The target was a YlbF family regulator.

Target sequence: MPEEKTTETAILQMAGSLGRLIREDERYAKLTAAQNAYREDEELNRLIAEYNAQQTALSAAYAEKDRDNDAIRSIDARINTLYMEITENENYKNYVEAKELFDALISEVNDEIMFNITGEYPHHCGGECSGCSGCG

Starting minibinder sequence: SAHAEAVHLTKKTIEAAEINAHSDDFKRVVKEAKEEAEELPKVSDDELLEFRANLLSQLEALLSGGDPHVEQAYELLLGVYERAKAAQ

Structure prediction before any mutation:
């Protein structure tokens, strides 16, 4: 076994090899394509921008001393319509799904690394009580 | 009522976070919050304030990951929380 320059150098070379494998994985390619389609969908981006603005307007309308109940009802109805249009948009759905799959891959990679360091797979916070001490 | 209004606004904020939740940890936090929010009509005003504070704390813990969508959801919920706290 060659005594290379440092343990740091060997660790970084392995990390680089791992990164190249992940880059070649079809989940990364699908995420990249879905991100581009999501970003380029001008209608979806307009809907999300209006949705977020309407959510802020709803909160502000409830905070006003002299409430306009007709305005509140109109804002609430518009929010519901926008939510449906956004969540049914194909580019939105494709991006969310591709992102979920890629993030799951990264999580599995991290878990495998931690298993080989500690001998145990990590417990993810928010899901398990018995193994999640000090999480926070 | 003030309680019903607070529940409604809290649920709407969770929906907005859901639209922007793309990472596994963020989606998990929001999904759990959405499920727990179904019980909010039945809880006290203090419990509702505690629910929002706990959700803010969970989102704050995710901010270190650098996800701008977590930051956006955190700011929206913080605004709703601060207004509700000041009104009560």
């Amino acid at each position: 076994m060659p005594e290379e320059k440092t343990t740091e150098t060997a660790i970084l070379q392995m990390a680089g090899s791992l990164g190249r494998l992940i880059r070649e994985d079809e989940r990364y390619a699908k995420l990249t394509a879905a991100q581009n389609a999501y970003r380029e969908d001008e209608e979806l981006n307009r809907l999300i921008a209006e949705y977020n603005a309407q959510q802020t307007a709803l909160s502000a309308a409830y905070a006003e001393k002299d409430r306009d109940n007709d305005a509140i009802r109109s804002i609430d109805a518009r929010i519901n319509t926008l939510y449906m249009e956004i969540t049914e948009n194909e580019n939105y759905k494709n991006y969310v799904e591709a992102k979920e799959l890629f993030d799951a891959l990264i999580s599995e990679v991290n878990d495998e690394i931690m298993f080989n360091i500690t001998g145990e797979y990590p417990h993810h916070c928010g899901g398990e009580c018995s193994g999640c001490s000090g999480c926070g | 009522s003030a309680h019903a209004e607070a529940v409604h606004l809290t649920k709407k904020t969770i929906e907005a976070a859901e639209i922007n939740a793309h990472s596994d940890d963020f989606k998990r936090v929001v999904k759990e919050a959405k499920e727990e929010a179904e019980e909010l009509p039945k809880v006290s005003d203090d419990e509702l304030l505690e629910f929002r504070a706990n959700l803010l704390s969970q989102l704050e813990a995710l901010l270190s990951g650098g996800d701008p969508h977590v930051e956006q959801a955190y700011e929206l919920l913080l605004g709703v929380y601060e207004r509700a706290k000041a009104a009560q």

All structures and outcomes described here were computed, and none was measured.

## Mutant 1: S23R/Q72W

Next to the starting design, our first template, S23R/Q72W was predicted to bind far worse. Binder S23 sat in a loop with no lasting target contact, and Q72, on helix 4, only grazed target N52. The mutant could not be placed reliably on the target, so there were no new contacts to read. Both side chains grew and crowding is plausible, but neither mutation could be blamed alone.

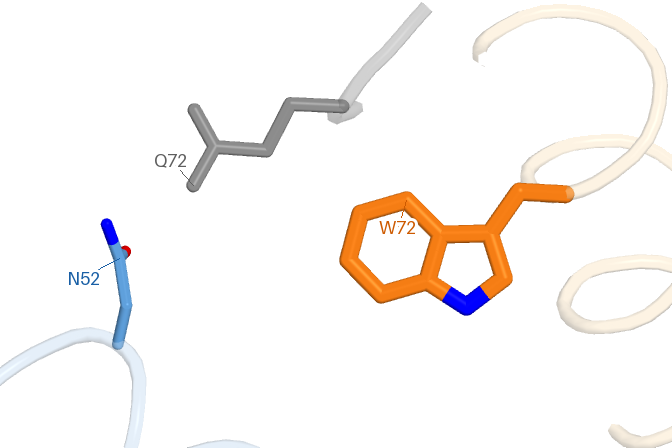
Q72W near target N52, superposed on the template's pose, with the old side chain gray, the new one orange and target residues blue. In every panel, a dashed line is a polar contact in that particular model; only those that persist from model to model count as bonds in the text.

## Mutant 2: I19F

Incorporating I19F sharply reduced the predicted affinity. I19, on binder helix 1, had nestled against target Y51, Y83 and I86, and with phenylalanine there no convincing complex emerged. Since this was the only mutation, hydrophobicity alone was evidently not enough. The patch probably suited a compact, branched side chain better than a broad, rigid ring.

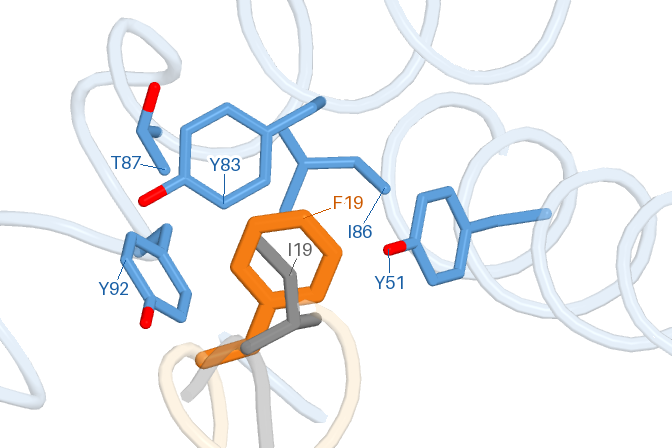
I19F among target Y51, Y83, I86, T87 and Y92.

## Mutant 3: E5M/R28Y

All told, E5M/R28Y was modelled as binding more weakly than the template. E5, on binder helix 1, had rested on target Y62 and formed a salt bridge with target R67. Methionine kept the packing but had no charge to offer the arginine. Binder position 28, on helix 2, made no consistent contact before or after.

Elsewhere, binder K27 gained a salt bridge to target D103 and binder R83 settled against target A63, while the hydrogen bonds from the binder's A16 backbone to target Y51 and from binder E18 to target Y83 disappeared. The polar losses may have outweighed the gains.

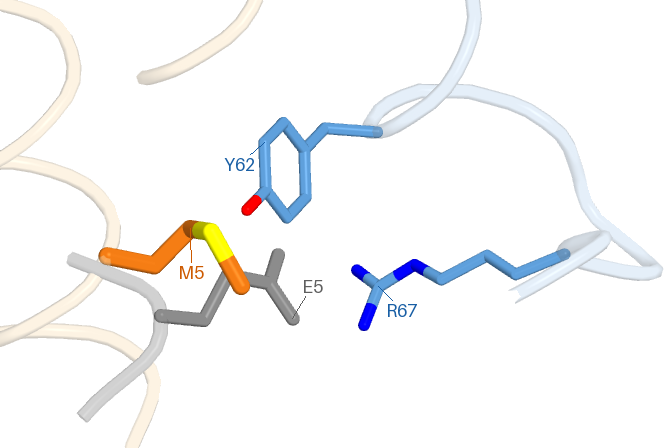
E5M beside target Y62 and R67.

## Mutant 4: S23R/K34Y/R83N

With S23R/K34Y/R83N swapped in, the design ended up a far weaker binder in the prediction. None of these binder positions had done much: S23 had no regular partner, K34 on helix 2 brushed target Y83, and R83 on helix 4 skimmed target S59, A60 and A63. No dependable binding mode was found, and such light contacts did not explain why. S23R had now appeared in two large drops, which made it a suspect, though always in company.

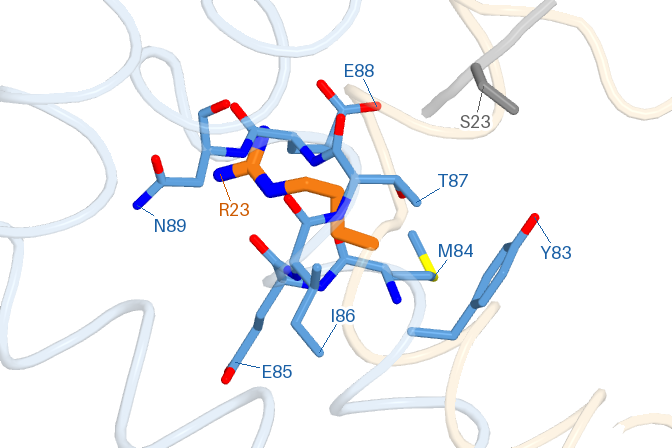
S23R superposed on the template's pose, with target Y83, M84, E85, I86, T87, E88 and N89.

## Mutant 5: E15Q/N20W/K27R

The complex with E15Q/N20W/K27R was predicted to be far less tight than the template's. On binder helix 1, E15 had lain against target Y83 and N20 had just reached target I48 and N52. Binder K27, on helix 2, had been at the fringe of target V96 and E100. The mutant's placement was uncertain. My guess is that tryptophan was too large for the contact face of helix 1, but the three mutations were not separated.

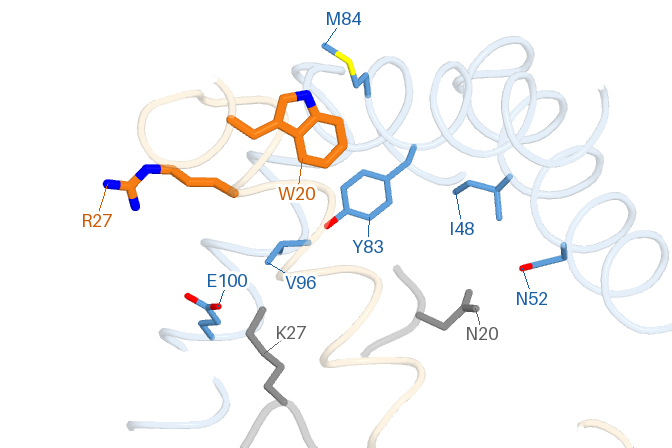
N20W and K27R overlaid on the template's pose, with target I48, N52, Y83, M84, V96 and E100.

## Mutant 6: K12R/E35K

Compared with the template, K12R/E35K was predicted to bind better, and it became the new template. K12, on binder helix 1, was already well connected, with a backbone hydrogen bond to target Q55, packing against target L58 and I79, a salt bridge to target D76 and a hydrogen bond to target N80. Arginine kept all of these, and added packing against Q55 and a hydrogen bond to the backbone of D76. Nearby, binder H8 now leaned on target D76, and binder E15 hydrogen-bonded to target Y51.

Binder position 35, on helix 2, had no stable contact in either form. R12 was therefore the likelier contributor, since a guanidinium keeps the positive charge while offering more hydrogen-bond donors, although the charge reversal at 35 could have helped indirectly.

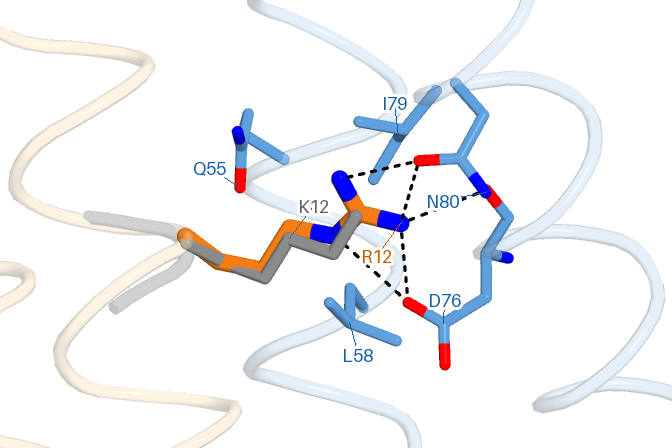
K12R with target Q55, L58, D76, I79 and N80.

## Mutant 7: E5Y/E18L/R83F

Introducing E5Y/E18L/R83F cut the computed affinity severely. In the template, binder E5 engaged target Y62 and R67, binder E18 on helix 1 hydrogen-bonded to target Y83, and binder R83 lay against target A63. The mutant gave no trustworthy pose. Replacing three charged residues with largely hydrophobic ones presumably cost both the salt bridge and the hydrogen bond, but each mutation's share remained unknown.

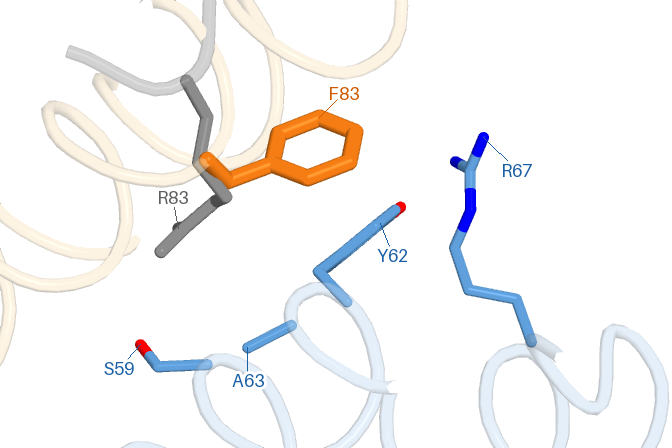
R83F near target S59, Y62, A63 and R67.

## Mutant 8: R12Y/A16M/D25E

Overall, R12Y/A16M/D25E was predicted to bind far more weakly. With no reliable complex, I could reason only from the template. Tyrosine could not have reproduced the salt bridge from binder R12 to target D76. Binder A16, on helix 1, sat snugly against target Y51 and Q55, where methionine may not have fitted. Binder D25, on helix 2, had no persistent contact and seemed the least likely cause.

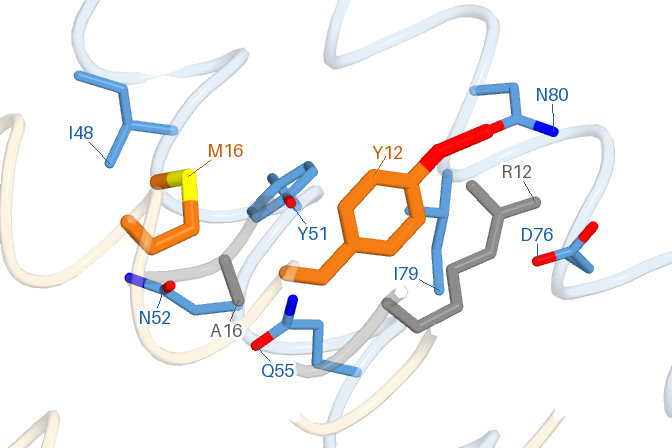
R12Y and A16M with target I48, Y51, N52, Q55, D76, I79 and N80.

## Mutant 9: E5H/E15D

The modelled E5H/E15D complex held together far less tightly than the template's. Binder H5 still lay on target Y62 but lost the salt bridge to target R67. Binder E15 had hydrogen-bonded to target Y51 and packed against target Y83, whereas D15 hardly reached Y51, and the binder shifted on the target. Aspartate keeps the charge but is one methylene shorter, so lost reach at 15 may have compounded the lost charge at 5.

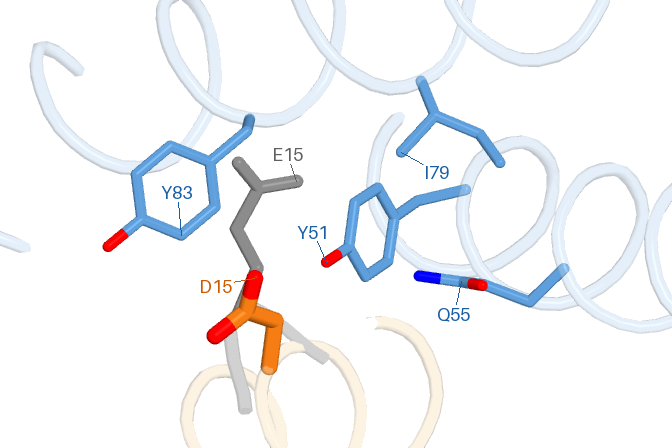
E15D with target Y51, Q55, I79 and Y83.

## Mutant 10: E5D/L76A

Swapping in E5D/L76A left predicted binding about where it was, and the template was kept. Binder D5 preserved both the packing against target Y62 and the salt bridge to target R67, suggesting that either acid could serve here. Binder L76, on helix 4, had only brushed target Q55 and S59, and alanine gave up those contacts at no apparent net cost.

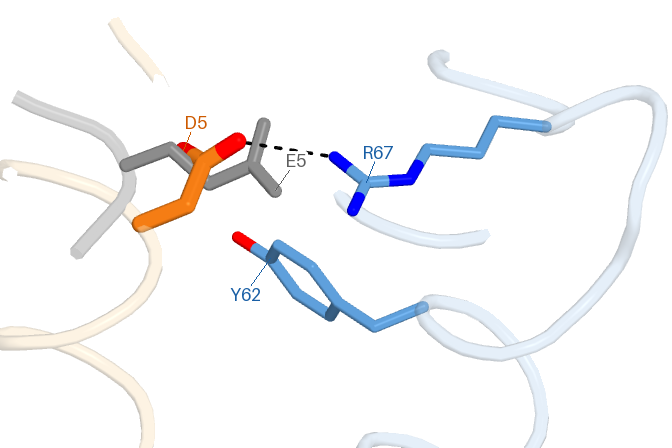
E5D beside target Y62 and R67.

## Mutant 11: R12K/E15Q

Set against the template, R12K/E15Q was predicted to bind worse. Lysine at binder position 12 kept the salt bridge to target D76, but lost the hydrogen bond to its backbone and the packing against target Q55 and L58. The backbone hydrogen bond from binder A16 to target Y51 also went. Binder Q15 retained glutamate's contacts with target Y51 and Y83, so the return to lysine looked the more probable cause, in keeping with mutant 6.

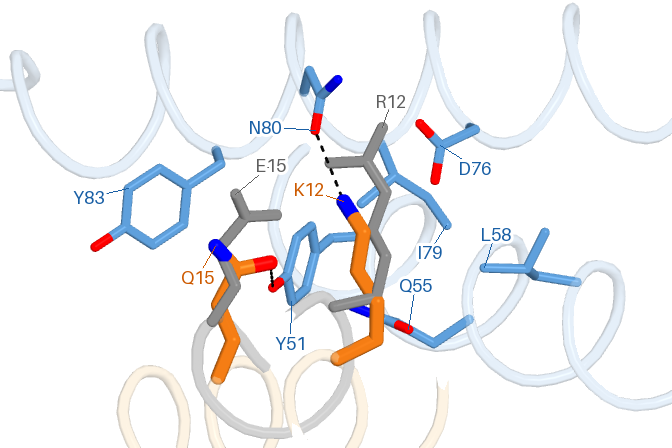
R12K and E15Q with target Y51, Q55, L58, D76, I79, N80 and Y83.

## Mutant 12: R52I

Incorporating R52I boosted the predicted affinity, and this mutant became the template. Binder position 52, on helix 3, made no sustained target contact as either arginine or isoleucine. The gain belonged to this one mutation, but the contacts did not explain it. An effect on the binder's own helical packing is one possibility.

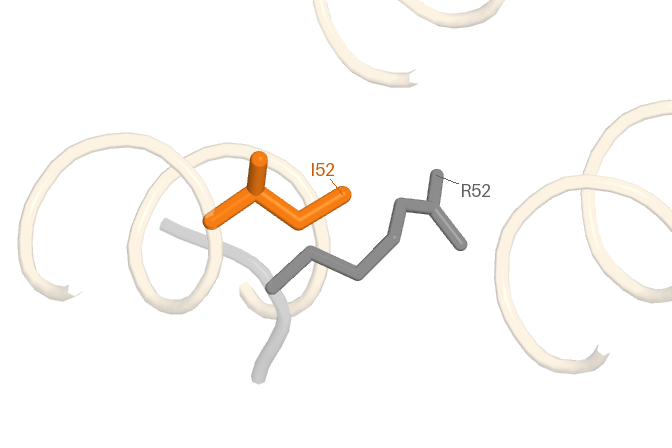
R52I, with no target residue close enough to be drawn.

## Mutant 13: E5S/I19E/L76I

Taken together, E5S/I19E/L76I made predicted binding far weaker. In this template, binder I19 was surrounded by target I48, Y51, Y83 and Y92, and burying a carboxylate there would probably be costly. Serine at binder position 5 could not form the salt bridge to target R67, while binder L76 had only a glancing contact with target S59 to lose. The mutant found no well-defined position on the target, leaving two plausible causes unresolved.

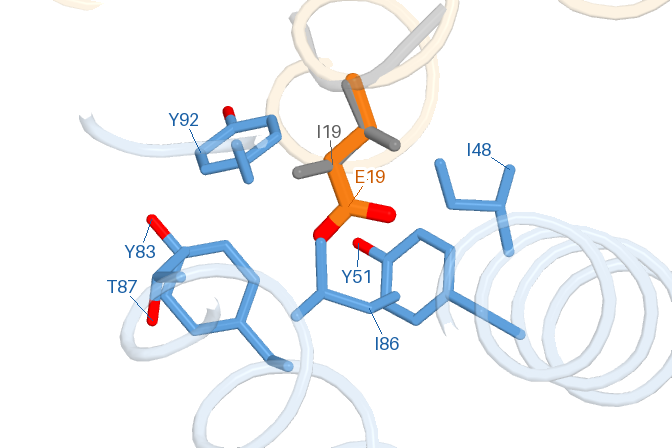
I19E superposed on the template's pose, with target I48, Y51, Y83, I86, T87 and Y92.

## Mutant 14: I19A

With I19A swapped in, the design came out as a far weaker predicted binder. No credible pose remained, presumably because a methyl group could not fill the space among target I48, Y51, Y83 and Y92. Phenylalanine and alanine had now each been damaging alone, and glutamate had accompanied another large drop. I inferred that binder position 19 needed a nonpolar side chain of quite specific size and shape.

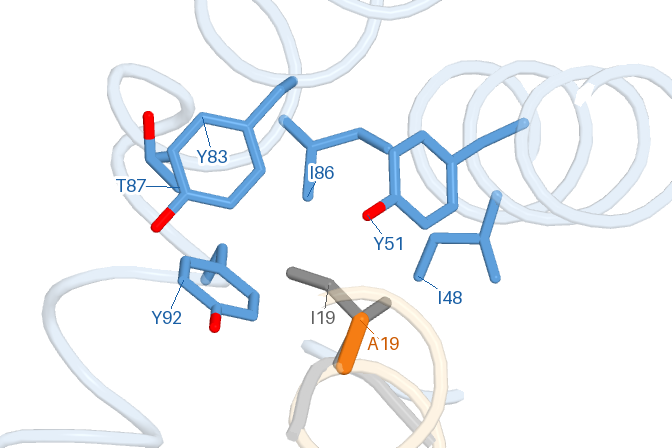
I19A overlaid on the template's pose, with target I48, Y51, Y83, I86, T87 and Y92.

## Mutant 15: E15Q/K27Q/P41D

The E15Q/K27Q/P41D complex was computed to be about as tight as the template's, and the mutations were not carried forward. Binder Q15 kept the hydrogen bond to target Y51 and the packing against target Y51 and Y83, but lost a hydrogen bond to target Q55. Binder K27 had rested against target K99, whereas Q27 hydrogen-bonded to target Y95 and K99. Binder position 41, on helix 2, had no regular partner either way.

Small effects may have cancelled, but the result suggested that length mattered more than charge at 15, and strengthened the case against R12K in mutant 11.

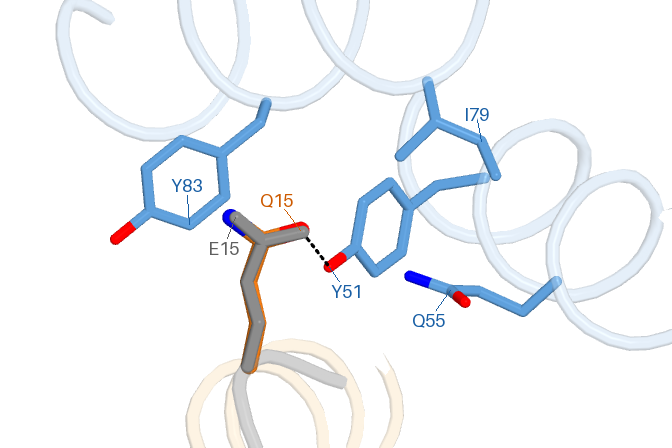
E15Q with target Y51, Q55, I79 and Y83.

## Mutant 16: E5D/D24Q/L76A

Next to the template, E5D/D24Q/L76A was predicted to bind better, and all three mutations were kept. Binder D24, on helix 2, had put a negative charge close to target D103. Neutral glutamine instead packed against D103 and hydrogen-bonded to its backbone. Binder D5 maintained the contacts with target Y62 and R67, and binder A76 gave up a marginal one with target S59. A close approach of like charges between binder R83 and target R67 also disappeared.

Because E5D/L76A had made little difference in mutant 10, D24Q most likely supplied the gain, although that comparison predated R52I.

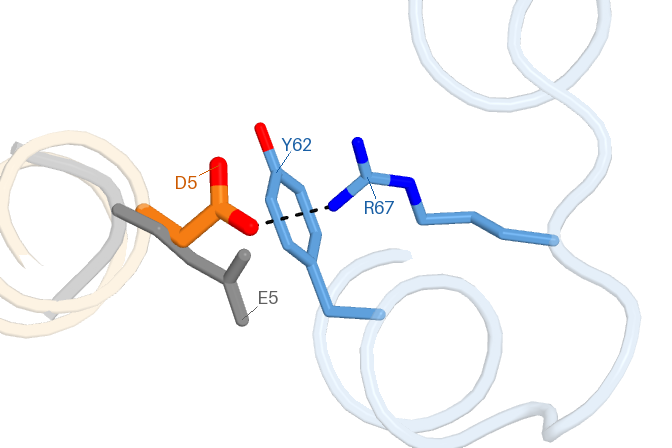
E5D with target Y62 and R67.

## What the target wants from a binder

The best design was mutant 16, which carried E5D/K12R/D24Q/E35K/R52I/L76A relative to the start. It was predicted to bind far better than the starting design, with a confidently modelled interface.

Final sequence: SAHADAVHLTKRTIEAAEINAHSQDFKRVVKEAKKEAEELPKVSDDELLEFIANLLSQLEALLSGGDPHVEQAYEALLGVYERAKAAQ

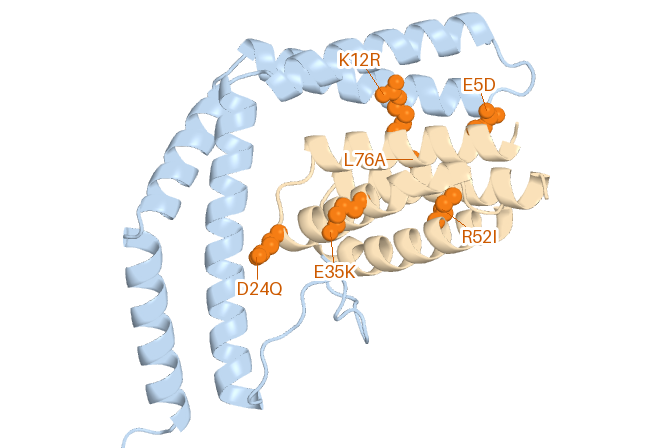
The whole final complex, with the target pale blue, the binder pale orange and the side chains that differ from the start as orange spheres.

Binder helix 1 carried most of the interface. The predictions favored an acid of either length at position 5 for target Y62 and R67, and arginine at 12 for target D76 and the surrounding Q55, L58, I79 and N80. They favored the reach of glutamate, or probably glutamine, at 15 for target Y51 and Y83, and most clearly isoleucine at 19 for the patch of target I48, Y51, Y83 and Y92. Beyond that helix, they favored neutral, polar glutamine at 24 opposite target D103 and, for no evident interface reason, isoleucine at binder position 52.

Binder H8, L9, A16 and N20 completed the helix 1 face. Binder H22 met target Y38, Y95 and K99, and binder Q72 and R83 reached target T56 and A63, respectively. None of these was tested alone.

The predictions argued against enlarging, shrinking or charging binder position 19. More tentatively, since these mutations came in groups, they disfavored removing the acid at 5, replacing arginine at 12, shortening 15, leaving an acid at 24, and adding bulk at 16, 20 or 23.